The target is an HTH cro/C1-type domain-containing protein from Acholeplasmataceae.

Target sequence: MTILRLKEYRESLKISQRELANLLEITQAHYWKWEKGLSLPNAKQIVRLCEIFKCTPNDLFGFRGVHEVVGQMIDDAE

Starting nanobody, numbered sequentially along the chain: QVQLQESGGGLVQAGGSLRLSCAASGNTDRLIFWGWYRQAPGKERELVAGINILGITKYADSVKGRFTISRDNAKNTVYLQMNSLKPEDTAVYYCAVTKILGGSRRAYEEYWGQGTQVTVSS

Structure prediction before any mutation:
Amino acid sequence: MTILRLKEYRESLKISQRELANLLEITQAHYWKWEKGLSLPNAKQIVRLCEIFKCTPNDLFGFRGVHEVVGQMIDDAE
Amino acid sequence: QVQLQESGGGLVQAGGSLRLSCAASGNTDRLIFWGWYRQAPGKERELVAGINILGITKYADSVKGRFTISRDNAKNTVYLQMNSLKPEDTAVYYCAVTKILGGSRRAYEEYWGQGTQVTVSS
């Protein structure tokens, strides 16, 4: 299972897990599970994360190599 | 709280190049996105190129392959290298940044420069 680039974005912004969880309207404990790979955001939460980080779902998942071979997930989501 | 100073605009012949710069000052913490937008007379403002805090770029289809956005984090400056310029690129170009405000409220604010004119003669 691919771990999302959540920690990378959060640390680059220099904000806490609590601050980001508040923006997402979830608990810090729930957000922490996403960073640890213990649970995954649903599709609506993925869209919201992409809006916040100004990226696509492919960027958020950090797909490499396989993404180039099998096409782009953002095109399928349109 | 964030001030943006654009430079590098001007008059250039078709096929030429220009490099726009946008220096950010003030409280530049928590910037997530840097964008170049343009507005030609009678048209709506459009995103030309953008770059996020992890270096992910996006471009309008009309400029792909010709324009390149880059960012120098140490100088708080974003650049737009514009090559193979066409008369259709004539517009006022605006720099904008998106700042995450933090906390429990609505999440971000945009800051805009005053714009710089780019004119491409045929």
């Amino acid at each position: 299972m691919t771990i999302l680039r959540l920690k990378e974005y959060r640390e680059s912004l220099k904000i806490s897990q609590r601050e980001l969880a508040n923006l997402l309207e979830i608990t810090q404990a729930h957000y922490w599970k996403w960073e640890k790979g213990l649970s995954l955001p649903n599709a609506k939460q993925i869209v919201r994360l992409c809006e916040i980080f100004k990226c696509t779902p492919n960027d958020l998942f950090g797909f490499r190599g396989v993404h180039e071979v099998v096409g782009q997930m953002i095109d399928d989501a349109e | 709280q964030v001030q943006l100073q654009e430079s590098g605009g001007g008059l250039v012949q078709a096929g030429g190049s220009l490099r726009l710069s946008c220096a950010a000052s003030g409280n530049t913490d928590r910037l997530i996105f840097w964008g170049w937008y343009r507005q030609a007379p009678g048209k709506e403002r459009e995103l030309v190129a953008g770059i996020n805090i992890l270096g992910i770029t996006k471009y309008a289809d009309s400029v792909k392959g010709r324009f390149t956005i880059s960012r120098d984090n140490a100088k708080n400056t974003v650049y737009l290298q514009m090559n193979s310029l066409k008369p259709e690129d004539t517009a006022v170009y605006y720099c904008a940044v998106t700042k995450i405000l933090g906390g429990s409220r609505r999440a971000y604010e945009e800051y805009w420069g005053q714009g710089t004119q780019v004119t491409v003669s045929s």

All structures and binding effects here are model predictions, so experiments might show something different.

## N52->F

Q: Does the nanobody mutant N52->F outperform the starting design, our first parent sequence?

A: No, it is predicted to underperform, and the model cannot place it reliably. In CDR2, N52 hydrogen-bonds to target Y9 and the backbone of target F53. A phenyl ring cannot form these bonds, which probably explains the loss.

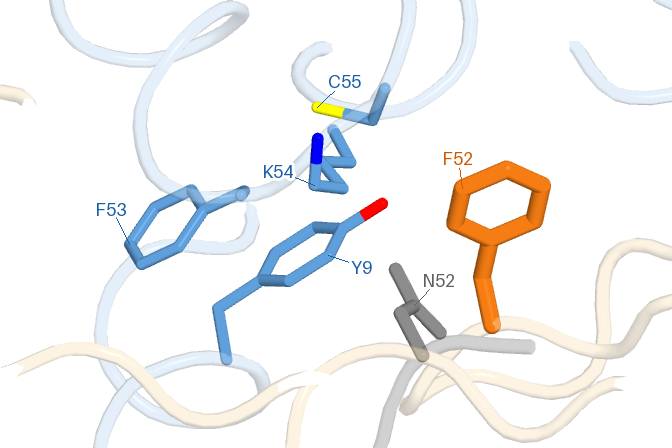
N52->F near target Y9, F53 and K54, with the old side chain gray, the new one orange and target residues blue. Here and below, any dashes link polar atoms that lie close in one sampled model; a bond that most other predictions lack is treated as absent in the text.

## L31->I

Q: Is L31->I in CDR1 harmful or helpful?

A: Helpful, by prediction, so this mutant becomes the parent sequence. Leucine and isoleucine alike only graze target L13, leaving the gain unexplained by contacts.

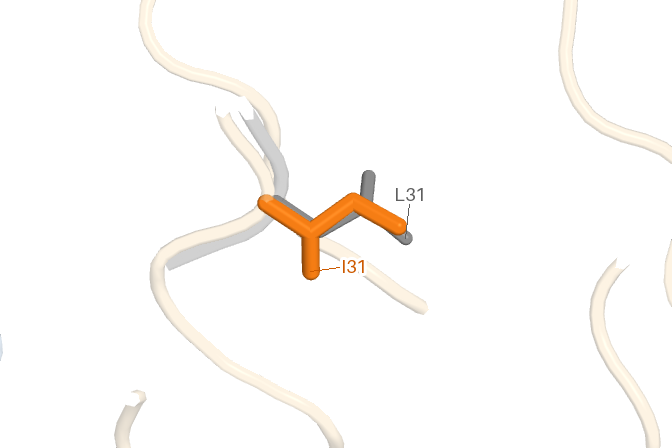
L31->I, with no target residue close enough to draw.

## L54->P and T98->Y

Q: Suppose we are ordering L54->P with T98->Y. Should we expect better or worse binding?

A: Far worse, with no dependable modelled pose. L54 in CDR2 rests against helical target residues E8 and Y9, while T98 in CDR3 brushes target K54. Proline may distort its loop, or tyrosine may crowd the interface.

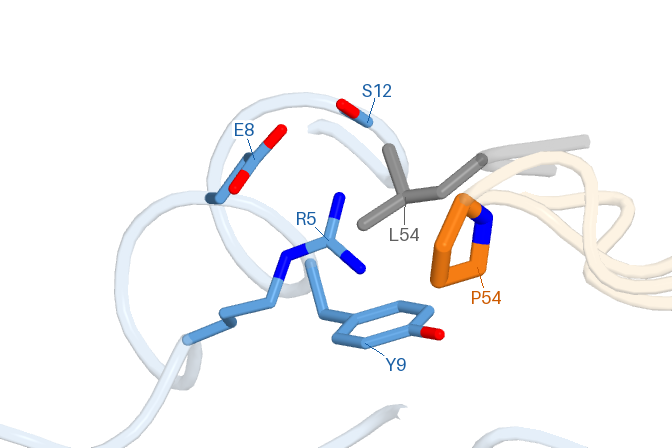
L54->P overlaid on the parent's pose, near target E8 and Y9.

## I31->K

Q: Which word fits the predicted binding of I31->K, stronger or weaker?

A: Much weaker. Lysine still skims target L13, and nanobody Y108 even gains hydrogen bonds to the backbone of target E51 and I52. Contacts do not explain the drop, though position 31 may prefer a nonpolar side chain.

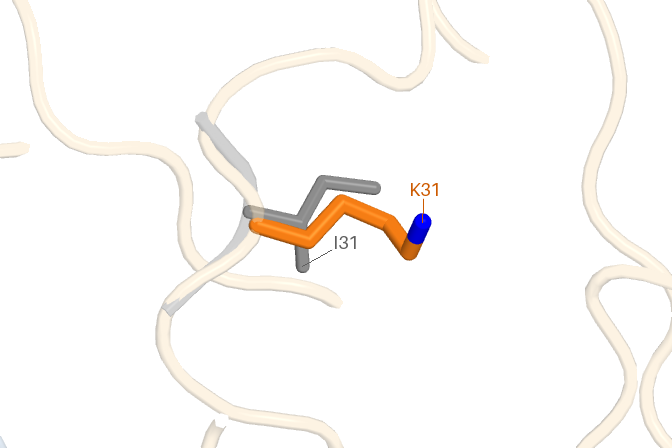
I31->K, with no target residue near enough to show.

## N52->Y and I100->L

Q: True or false: N52->Y with I100->L would impair recognition of the target?

A: True, severely so in the prediction, which finds no reliable pose. In this parent, N52 bonds to target Y9 and the backbone of target F53 and K54, while I100 in CDR3 lies against target L13. Another ring at 52 is the likelier problem, but I100->L is never tested alone.

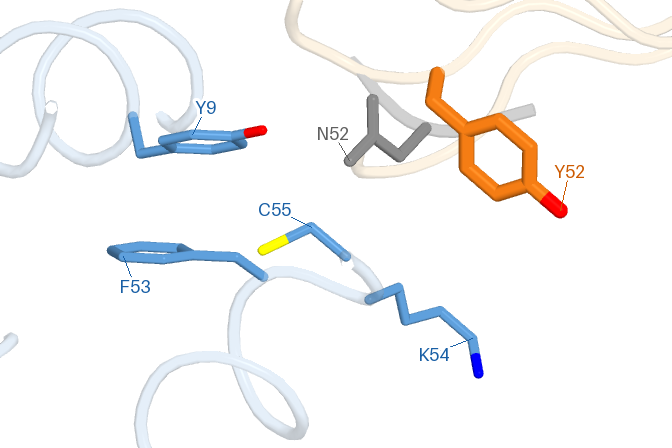
N52->Y near target Y9, F53 and K54.

## I31->F and A107->G

Q: Does I31->F with A107->G confer improved recognition?

A: No, predicted recognition worsens. Position 31 still grazes target L13. Removing the methyl at 107 in CDR3 ends a faint contact with target R48 but keeps one with L23. Nanobody R106 gains target E25, while N52 loses its bond to target K54. Either mutation could be responsible.

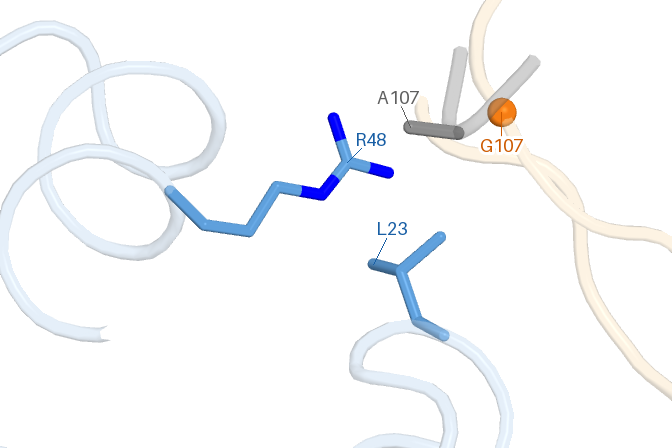
A107->G beside target L23 and R48.

## I53->V

Q: Does I53->V in CDR2 outperform the parent sequence?

A: No, it underperforms in the model. Valine meets the same helical patch, target Y9, S12 and L13, but being one carbon smaller may fill it less well. Nanobody Y108 also leaves target K54.

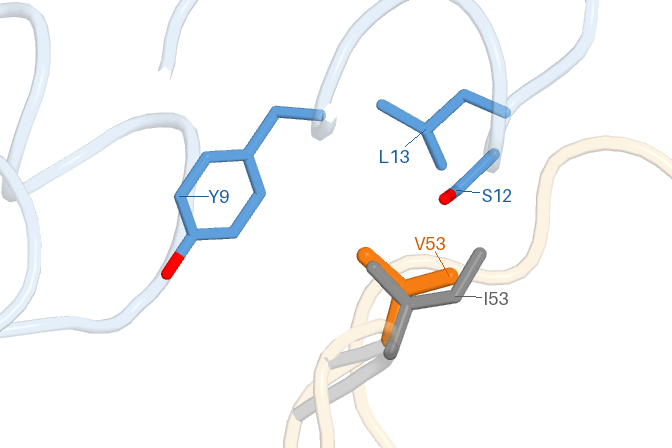
I53->V beside target Y9, S12 and L13.

## I53->F

Q: Is I53->F harmful or helpful?

A: Very harmful, the model suggests. The ring keeps target Y9 and L13 but trades S12 for target F53. Nanobody N52 loses its bonds to target Y9 and F53, and L54 leaves target E8. The extra bulk seems to displace CDR2, and a new salt bridge from nanobody D29 to target K14 does not compensate.

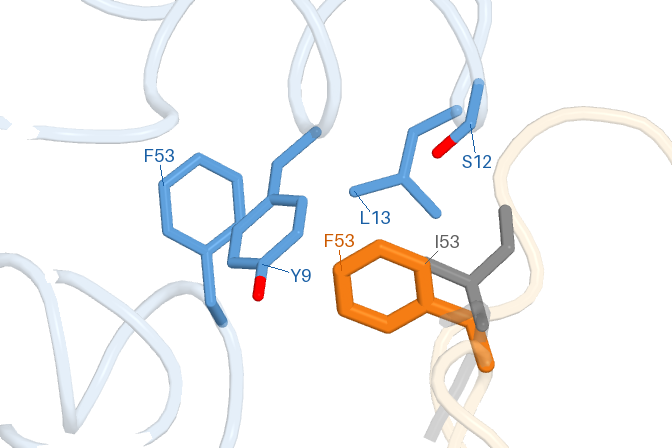
I53->F among target Y9, S12, L13 and F53.

## G103->A

Q: If we order G103->A in CDR3, should we expect better or worse binding?

A: Neither; predicted binding is about the same, and the parent sequence stays. Glycine only brushes target E19 and N22, and alanine makes no lasting contact, so little seems at stake. Nanobody Y108 gains contacts with target E51 and I52, without evident benefit.

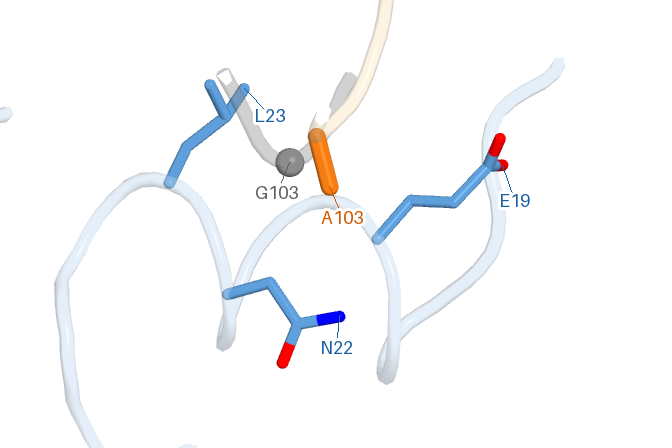
G103->A near target E19, N22 and L23.

## I32->V and I53->A

Q: Is binding stronger or weaker with I32->V and I53->A?

A: Much weaker, as computed. Position 32 in CDR1 keeps target L13 but exchanges Y9 and F53 for K54. A53 gives up isoleucine's packing and makes only a backbone hydrogen bond to target S12, while nanobody I100 leaves target L13. Trimming both side chains probably leaves the hydrophobic patch poorly covered.

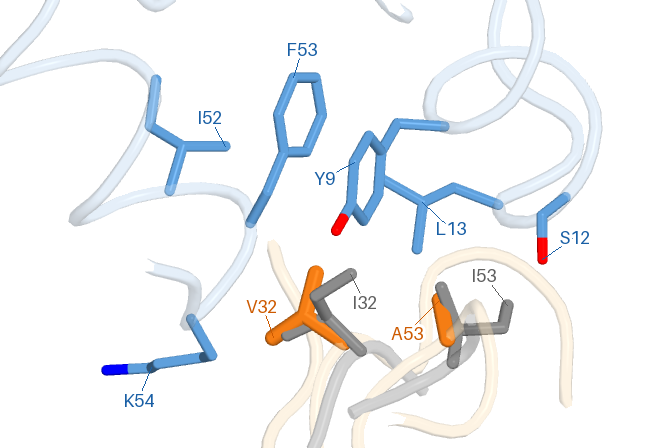
I32->V and I53->A near target Y9, S12, L13 and F53.

## L54->R and A107->S

Q: Is it true that L54->R with A107->S would impair recognition?

A: True, and greatly, according to the model, which settles on no clear pose. Arginine puts a long, charged chain where leucine lies against target E8 and Y9. Serine adds polarity near target L23 and R48. We cannot separate their effects.

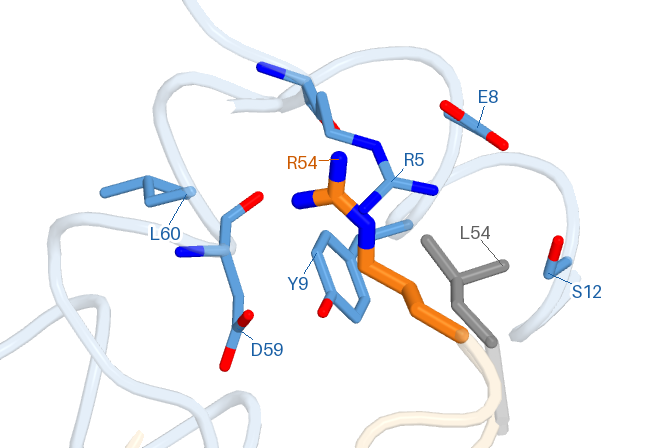
L54->R overlaid on the parent's pose, near target R5, E8 and Y9.

## L54->V and G103->V

Q: Does L54->V with G103->V improve recognition?

A: No, predicted recognition worsens sharply. V54 retains target E8 and Y9, V103 now presses against target E19, and nanobody Y108 leaves target K54. These modest shifts hardly explain the fall, though valine's branching might strain either loop.

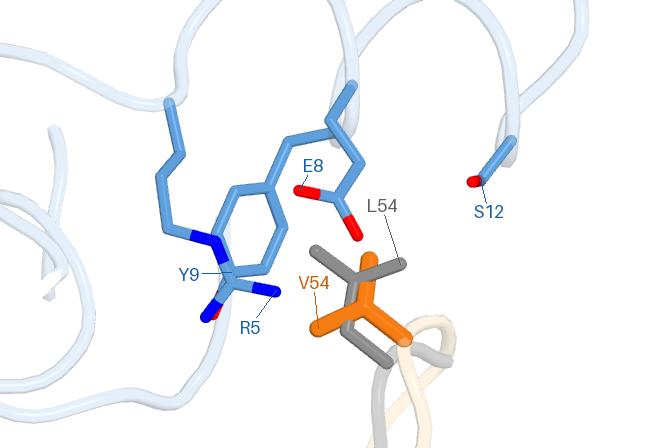
L54->V near target E8 and Y9.

## I53->T

Q: Does I53->T outperform the parent sequence?

A: No, it is predicted to fall far short, without a convincing pose. Threonine resembles valine in shape but brings a hydroxyl to the spot facing target Y9, S12 and L13. Since valine costs less, polarity probably adds to the penalty for shrinking.

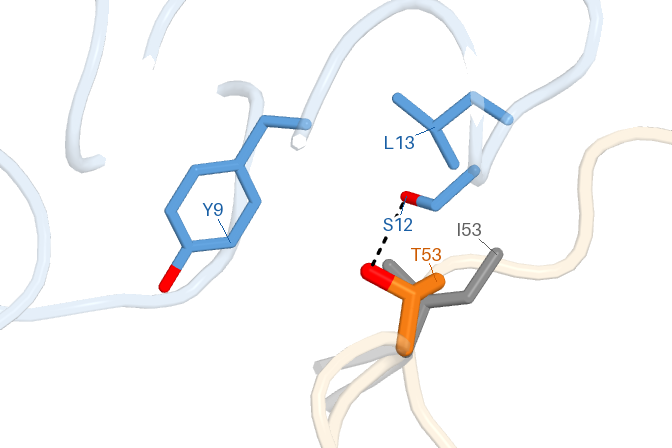
I53->T beside target Y9, S12 and L13.

## F33->Y and G103->W

Q: Is F33->Y with G103->W harmful or helpful?

A: Very harmful in the prediction, and the binding position becomes uncertain. F33 in CDR1 lies against target K54, where an added hydroxyl may fit poorly. Alternatively, tryptophan may be too large for glycine's place near target E19 and N22.

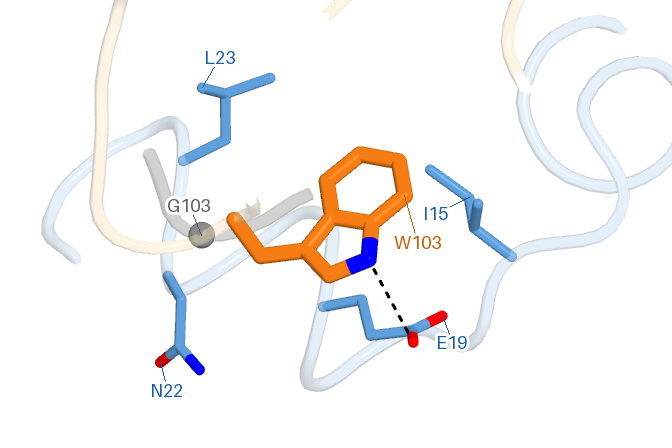
G103->W near target I15, E19, N22 and L23.

## F33->Y and N52->D

Q: Would an order of F33->Y with N52->D give us better or worse binding?

A: Far worse is the expectation, again without a trustworthy pose. Aspartate matches asparagine's size but is charged and cannot donate a hydrogen bond, which may upset the links to target Y9, F53 and K54. Tyrosine replacing F33 against target K54 remains a suspect too.

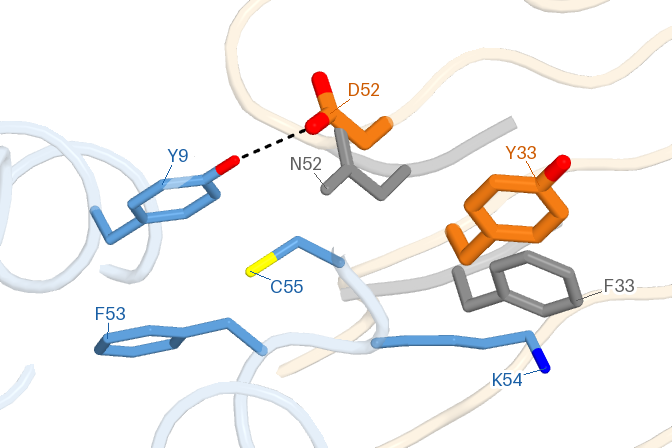
N52->D and F33->Y near target Y9, F53 and K54.

## R30->Q and I56->F

Q: Stronger or weaker: how does R30->Q with I56->F bind?

A: Neither; it is predicted to be about equal, so we keep the parent sequence. Q30 in CDR1 retains target I15 but loses the salt bridge to target E19. F56 in CDR2 still meets target D59. The bridge may be dispensable, or offset by nanobody L101 newly reaching target I15 and E19.

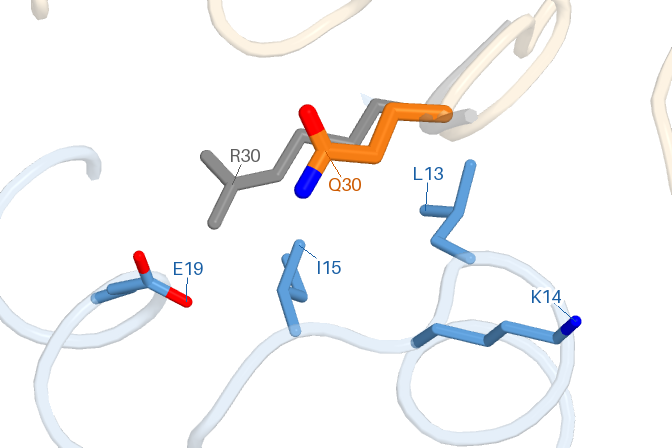
R30->Q near target I15 and E19.

## I32->V and G102->L

Q: True or false: I32->V with G102->L would impair recognition?

A: False; predicted recognition improves, making this the parent sequence. V32 loses target Y9 but keeps L13 and F53. In CDR3, where G102 had no stable contact, leucine covers target I15 and E19. Nanobody R30 loses its salt bridge, while Y108 bonds to the backbone of target E51 and I52. Leucine's added packing is a plausible cause, though neither mutation is tested alone.

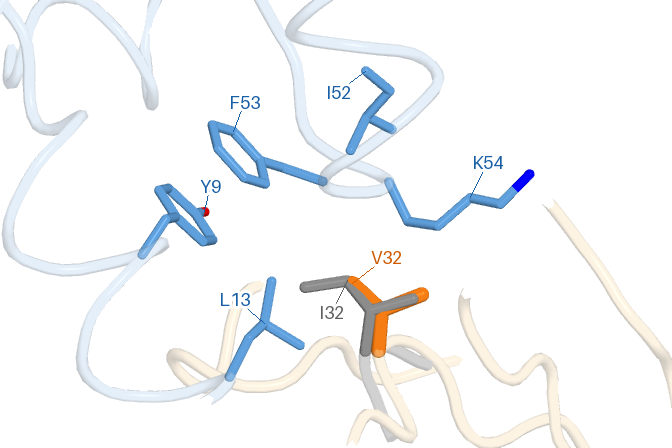
I32->V near target Y9, L13 and F53.

## F33->L and N52->L

Q: Does F33->L with N52->L confer better recognition?

A: No, modelled recognition is far worse. L33 loses target K54. L52 touches that lysine but cannot make asparagine's hydrogen bonds, and nanobody V32 slips off target F53. Nonpolar contact seems a poor substitute for the polar anchor, although losing the ring at 33 may also matter.

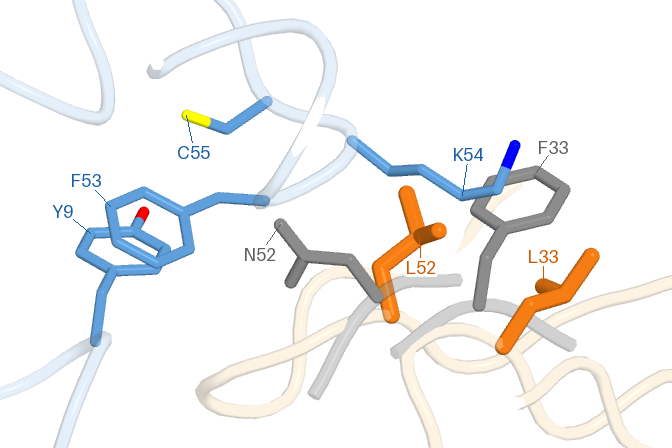
N52->L and F33->L near target Y9, F53 and K54.

## T57->I and Y108->S

Q: Does T57->I with Y108->S outperform the parent sequence?

A: Yes, it is predicted to, and both mutations are kept. Position 57 in CDR2 has no lasting target contact before or after. S108 in CDR3 gives up tyrosine's backbone bonds to target E51 and I52 and its packing against I52 and K54, while nanobody I100 gains target I52. CDR3 may settle differently, but the contacts do not clearly explain the gain.

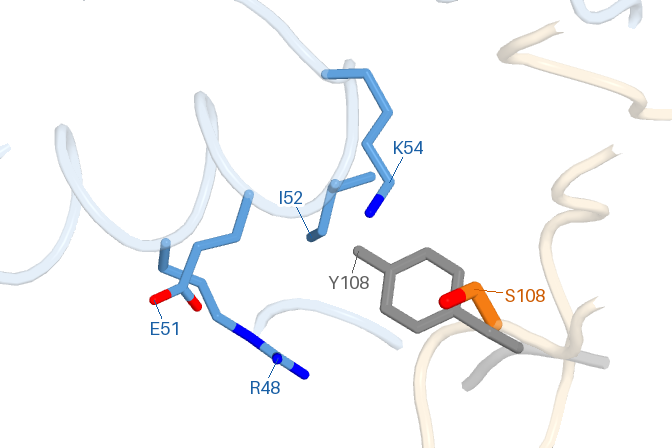
Y108->S near target E51, I52 and K54.

## What the target wants

The best design carries L31->I, I32->V, T57->I, G102->L and Y108->S. It is predicted to bind far better than the start, with a confidently modelled interface.

Final sequence: QVQLQESGGGLVQAGGSLRLSCAASGNTDRIVFWGWYRQAPGKERELVAGINILGIIKYADSVKGRFTISRDNAKNTVYLQMNSLKPEDTAVYYCAVTKILLGSRRASEEYWGQGTQVTVSS

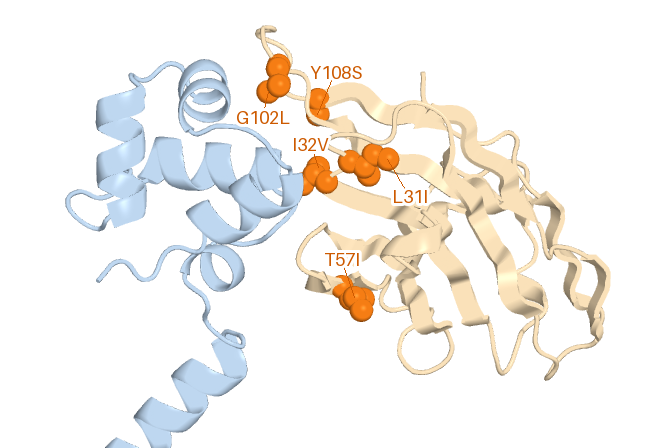
The final complex, with the target pale blue, the nanobody pale orange and side chains that differ from the start as orange spheres.

The predictions favor a small polar anchor surrounded by fitted hydrophobic side chains. Nanobody N52 bonds to target Y9 and the backbone of target F53 and K54. Beside it, I53 fits target Y9, S12 and L13 better than smaller, aromatic or polar alternatives. Nanobody V32, I100 and L102 extend aliphatic coverage across target L13, F53, I52, I15 and E19, and isoleucine is favored at 31 despite scant contact.

The predictions also favor keeping nanobody F33 against target K54 and nanobody L54 against target E8 and Y9, although these positions change only in paired mutants. The R30 salt bridge and Y108's hydrogen bonds appear dispensable. The changes to avoid are replacing N52, resizing I53 or making it polar, and putting lysine at 31.